User: The target is an Abi family protein from Pseudomonadota, and the binder is a nanobody.

Target: MTSTKLPELDASSLSHVVATLTRPRLSKYLRVTRNNAQQALRLYVLNTKVSAAVMTDLHYIEVALRNKFDRELAAKFGHEWFKDAGFLALVDGRSHAILLKAQKDAAKHWPKGKALPSGKVIAELTFGFWLQLTDSKLEHKLWVPCLHKAFAPRKAPKRAIFNQQLEKLRQLRNRVAHHEPIFHLDLLDAHHRIFEVGQLLCPTTARVMDQTSTVQRQVMGLTKYCKRRGL

Starting nanobody: QVQLQESGGGLVQPGGSLRLSCAASGSDISDYTMGWYRQAPGKQREQVATINVVGFSEYADSVKGRFTISRDNAKNTVYLQMNSLKPEDTAVYYCNAKLYPSPSRVYESWGQGTQVTVSS

How does this design sit?

Reply: All structures and binding changes here are computed, with no measurement to confirm them. Numbering is sequential along each chain rather than by an antibody scheme.

In the binder's CDR2, F56 rests against target V32, F183 and H184, while N52 meets target D186 and hydrogen-bonds to the L185 backbone. Binder V53 touches target L188, and V54 lies against target T223 and C226.

In CDR3, Y100 sits against target L188, D189 and H192, hydrogen-bonding to D189 and, through its backbone, to Q216. Binder P103 contacts target H191 and F195 and makes a backbone hydrogen bond to H192, which binder V106 also touches.

User: What does F56L do?

Reply: It is predicted to be very harmful. The ring lay against target V32, F183 and H184, and with leucine the nanobody cannot be placed reliably. Hydrophobicity alone seems a poor substitute for a broad aromatic face.

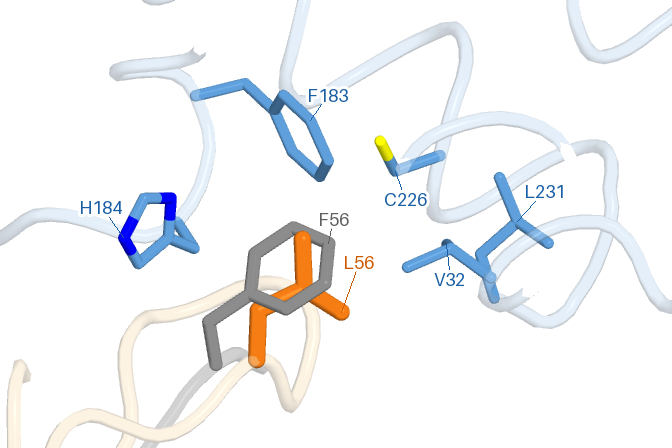
F56L near target V32, F183 and H184, with the old side chain gray, the new one orange and target residues blue. The close-ups each come from a single predicted structure, whose polar contacts are dashed; the description keeps to bonds found in a majority of the models.

User: What about E58L+Y100R+S104D?

Reply: The modelled interaction gets much weaker, leaving no dependable pose. Binder E58 and S104 only grazed the target, whereas Y100 was closely engaged around target D189. That makes Y100R the likeliest cause, though this candidate does not isolate it.

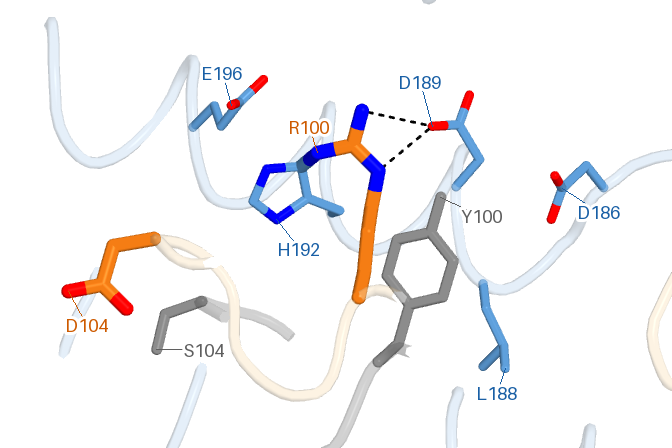
Y100R and S104D with target L188, D189, H192 and E196.

User: And S30E+F56M+Y100H?

Reply: This candidate is predicted to be harmful. In CDR1, E30 turns a faint contact with target K227 into a salt bridge. However, M56 loses target V32, H100 keeps the bond to target D189 but loses the one to Q216, and binder N52 releases target L185. These losses may outweigh the new charge pair.

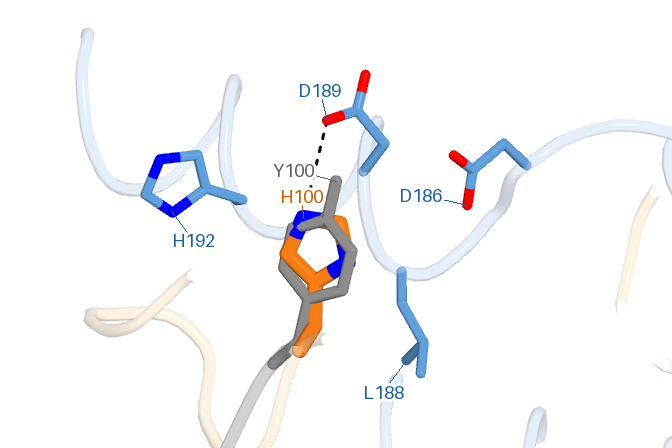
Y100H beside target L188, D189 and H192.

User: How does E58M fare?

Reply: It is predicted to be harmless, with no real gain. This CDR2 glutamate skimmed target H184, L185 and D186, and methionine settles against L185. The added contact apparently matters little, and the starting design remains the current lead.

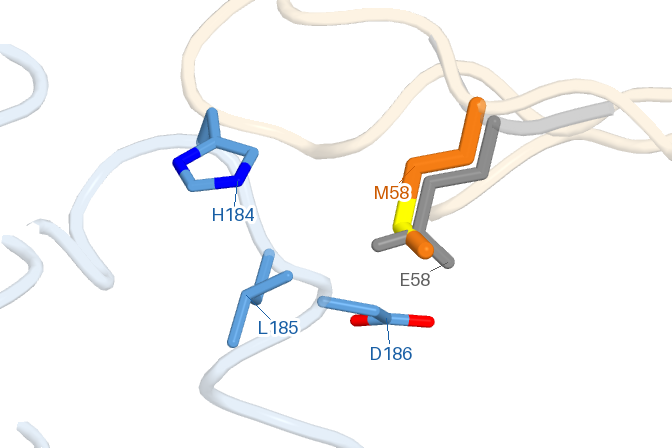
E58M beside target H184, L185 and D186.

User: What happens with V53P?

Reply: The modelled interaction weakens sharply. Proline gives up valine's contact with target L188 and only brushes K227. Binder N52 loses its bond to target L185, although P101 gains a backbone bond to target Q216. Proline's constrained backbone may distort CDR2.

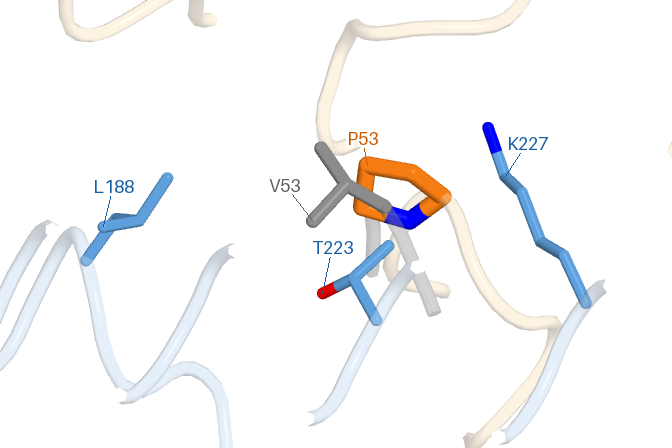
V53P with target L188, T223 and K227.

User: And S30D+E58I+Y100R?

Reply: The combination is predicted to be very harmful, and no reliable pose emerges. Binder S30 and E58 had only marginal contacts. Y100R is again the suspect: arginine could in principle pair with target D189, but may fit poorly where the ring met L188 and H192.

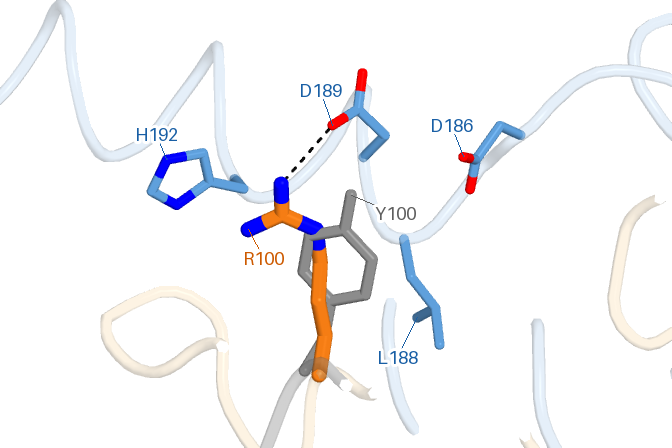
Y100R among target D186, L188, D189 and H192.

User: What does F56I give?

Reply: A much weaker modelled interaction, with no trustworthy placement. Like leucine, isoleucine is greasy but probably cannot span target V32, F183 and H184 as the flat ring does.

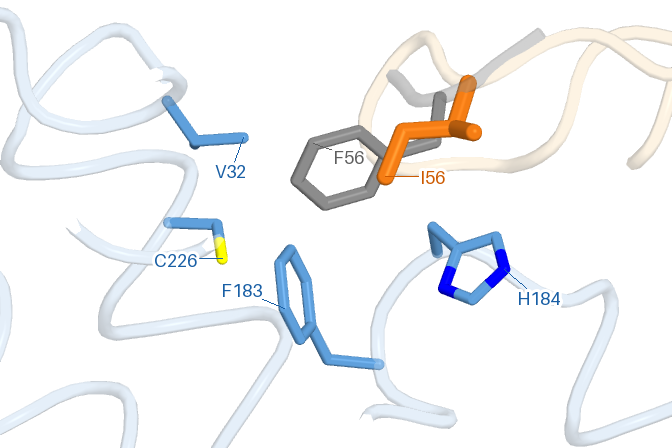
F56I near target V32, F183 and H184.

User: And F56T?

Reply: It is predicted to be very harmful too. Threonine touches target H184 and hydrogen-bonds to its backbone, and binder V53 picks up target T223. Yet target V32 and F183 are left behind, suggesting that a polar bond cannot repay the ring's packing.

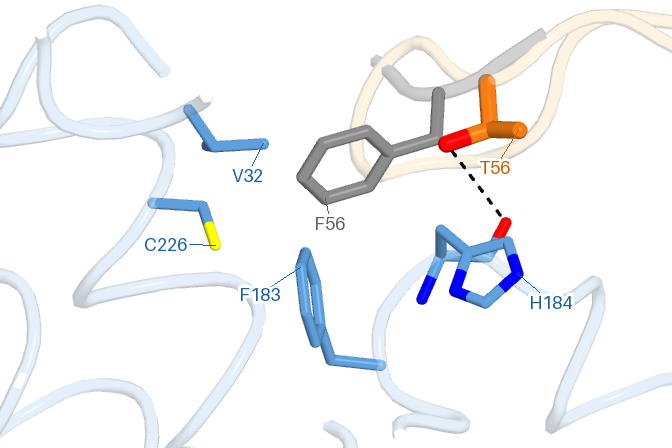
F56T near target V32, F183 and H184.

User: What about N52T?

Reply: The modelled interaction gets stronger. Threonine stays against target D186 but lacks asparagine's hydrogen bond to the L185 backbone, so the contacts do not explain the gain. This candidate becomes the current lead, and N52T is carried forward.

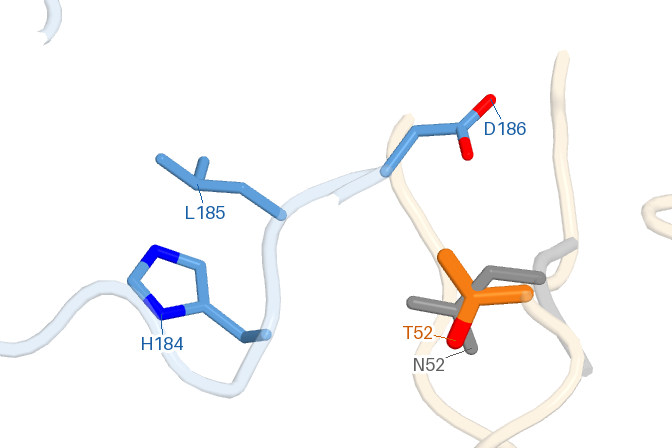
N52T beside target H184, L185 and D186.

User: How does S102Y+S104D+R105F compare with that lead?

Reply: These CDR3 mutations are predicted to be very harmful together. Positions 102 and 105 still only skim target Q216 and H192 respectively, and D104 lies against target F195 as serine does in the current lead. Binder Y100 loses its backbone bond to target Q216, which may reflect a shifted loop, but no single mutation can be blamed.

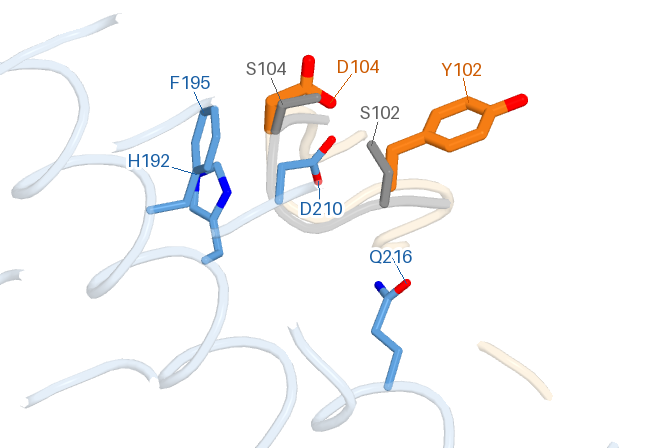
S104D and S102Y with target H192, F195, D210 and Q216.

User: What does F56T do now that T52 is present?

Reply: Again the modelled interaction gets much weaker. Threonine bonds to the target H184 backbone but gives up V32, F183 and C226, all of which F56 reaches in the current lead. A new salt bridge from binder D31 to target K227 and contact between V53 and target T223 evidently do not compensate.

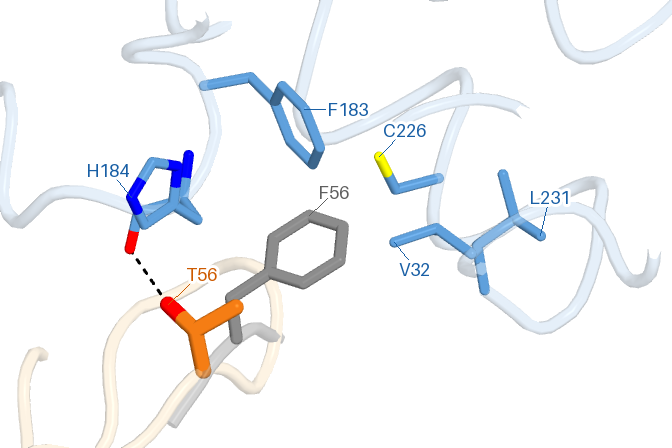
F56T with target V32, F183, H184 and C226.

User: And V53I+P103G+S104R?

Reply: This set is predicted to be helpful. The larger I53 keeps target L188 and extends to M220 and T223. G103 retains the backbone bond to target H192 but sheds proline's contacts with H191, F195 and D210. R104 keeps target F195 and reaches D210, whose negative charge may suit it. Fuller packing and charge complementarity are both plausible, but cannot be separated here. All three mutations join the current lead.

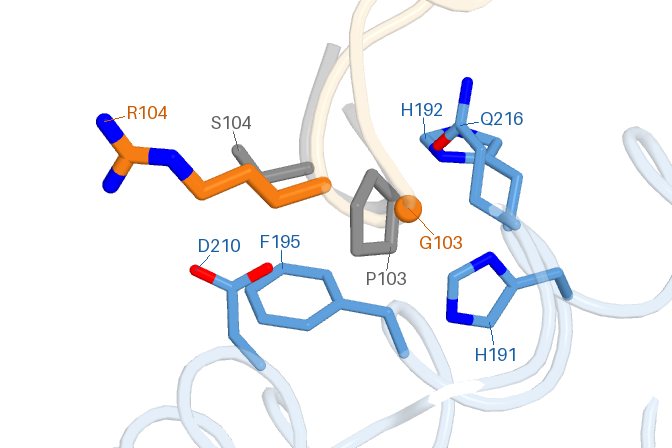
P103G and S104R with target H191, H192, F195 and D210.

User: What is the effect of Y100F?

Reply: The modelled interaction becomes far weaker. The ring still meets target L188, D189 and H192, but the hydrogen bonds to D189 and Q216 disappear, and binder I53 loses target L188 and M220. This happens despite a new salt bridge from binder K98 to target D189 and contact between binder T33 and target D186. Tyrosine's hydroxyl probably helps position the wider interface.

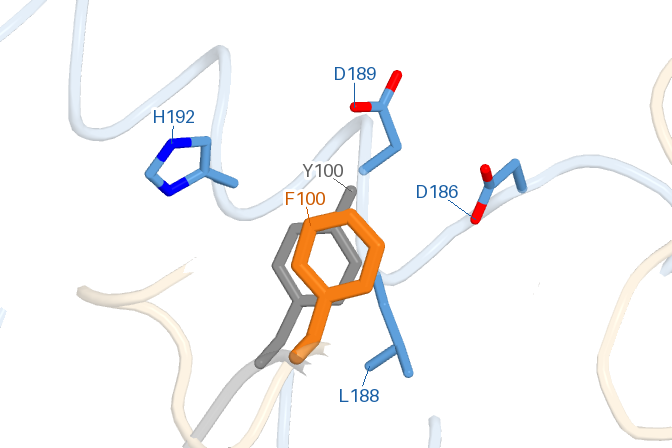
Y100F among target D186, L188, D189 and H192.

User: And Y100K?

Reply: Lysine is predicted to be very harmful, with no credible pose. A flexible positive side chain near target D189 apparently cannot replace tyrosine's combination of ring packing and hydrogen bonding.

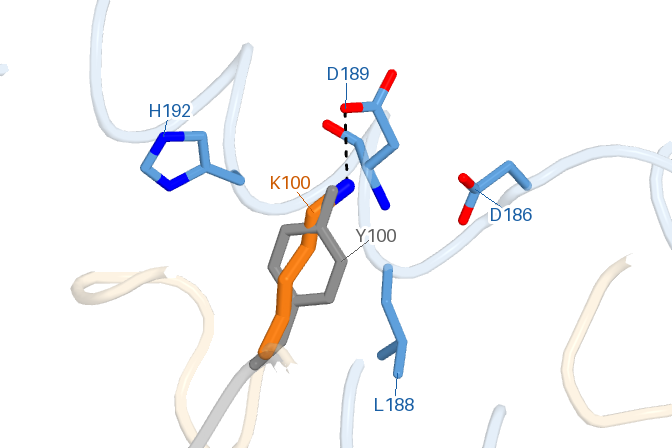
Y100K among target D186, L188, D189 and H192.

User: How about V54A?

Reply: It is predicted to be helpful. Alanine keeps target T223 and C226 while dropping the L222 contact that valine had in the lead, and binder P101 gains a backbone bond to target Q216. A smaller side chain may let the nanobody seat better. V54A is added to the current lead.

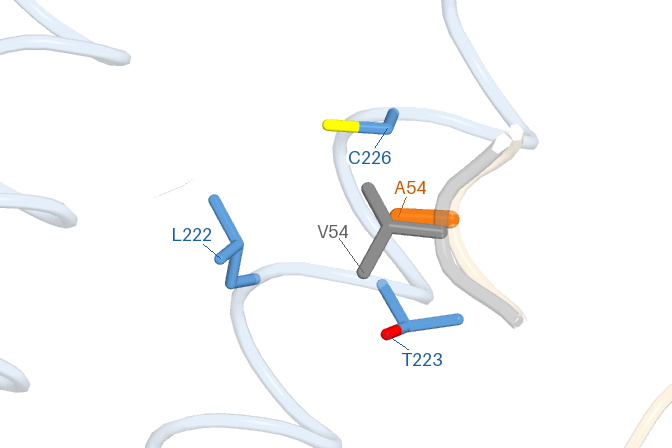
V54A beside target L222, T223 and C226.

User: What does R105M change?

Reply: The modelled interaction stays about the same. Either side chain only grazes target H192. Binder P101 loses its bond to target Q216, which suggests that this bond alone is not decisive. The current lead keeps R105.

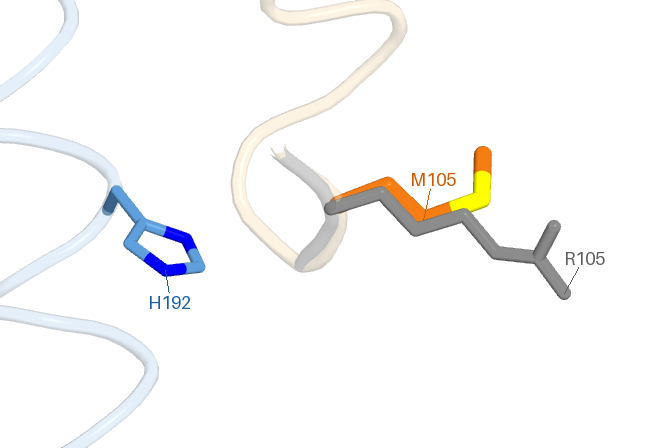
R105M beside target H192.

User: And T52E+P101V+S102V?

Reply: This candidate is predicted to be very harmful and has no reliable pose. Previously T52 lay against target D186, P101 bonded to target Q216, and S102 hardly reached the target. Glutamate might repel D186, or losing proline might loosen CDR3, but neither is tested alone.

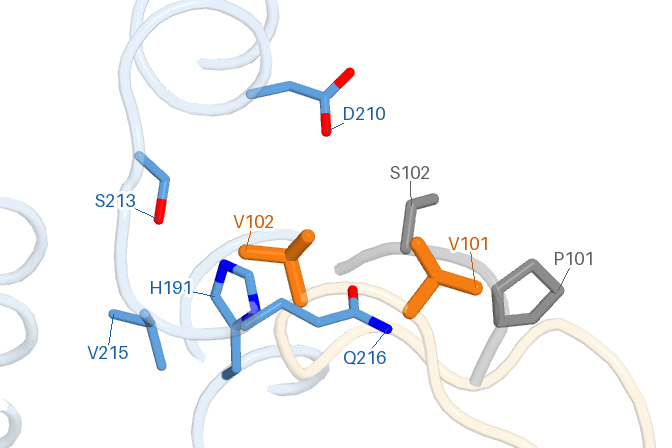
S102V and P101V laid onto the earlier design's pose, with target H191, D210 and Q216.

User: Which design comes out best, and what does this target want?

Reply: The best is N52T+V53I+V54A+P103G+S104R, with a confidently predicted interface and a much stronger modelled interaction than the start.

Final nanobody: QVQLQESGGGLVQPGGSLRLSCAASGSDISDYTMGWYRQAPGKQREQVATITIAGFSEYADSVKGRFTISRDNAKNTVYLQMNSLKPEDTAVYYCNAKLYPSGRRVYESWGQGTQVTVSS

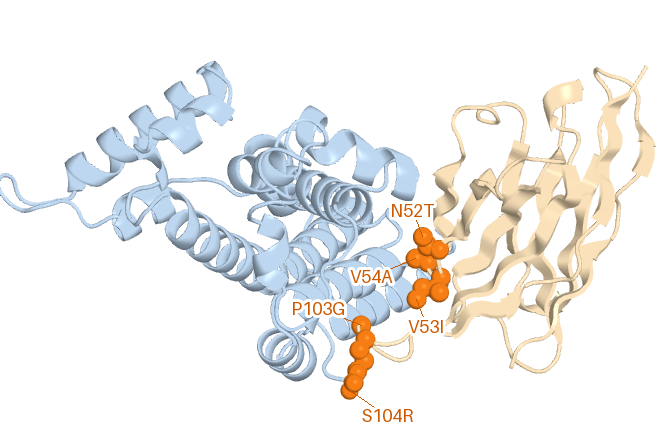
The whole final complex, with the target pale blue, the binder pale orange and side chains that differ from the start as orange spheres.

The predictions favor two aromatic anchors on the binder: F56 against target V32, F183, H184 and C226, and Y100 against target L188 and H192, with its hydroxyl bonded to D189. Around them, they favor threonine at 52 beside target D186 and a small alanine at 54 against target T223 and C226. As a group, they also favor hydrophobic I53 reaching target M220, G103 keeping its backbone bond to target H192, and R104 beside target F195 and D210. Binder positions 58 and 105 accept methionine without predicted benefit.

They disfavor aliphatic or small polar residues at 56, replacing tyrosine at 100 even with phenylalanine, and proline at 53. Acidic residues at 52 and 104 are suspect, though seen only in combinations. In these models, a new salt bridge or hydrogen bond never makes up for disturbing either aromatic anchor.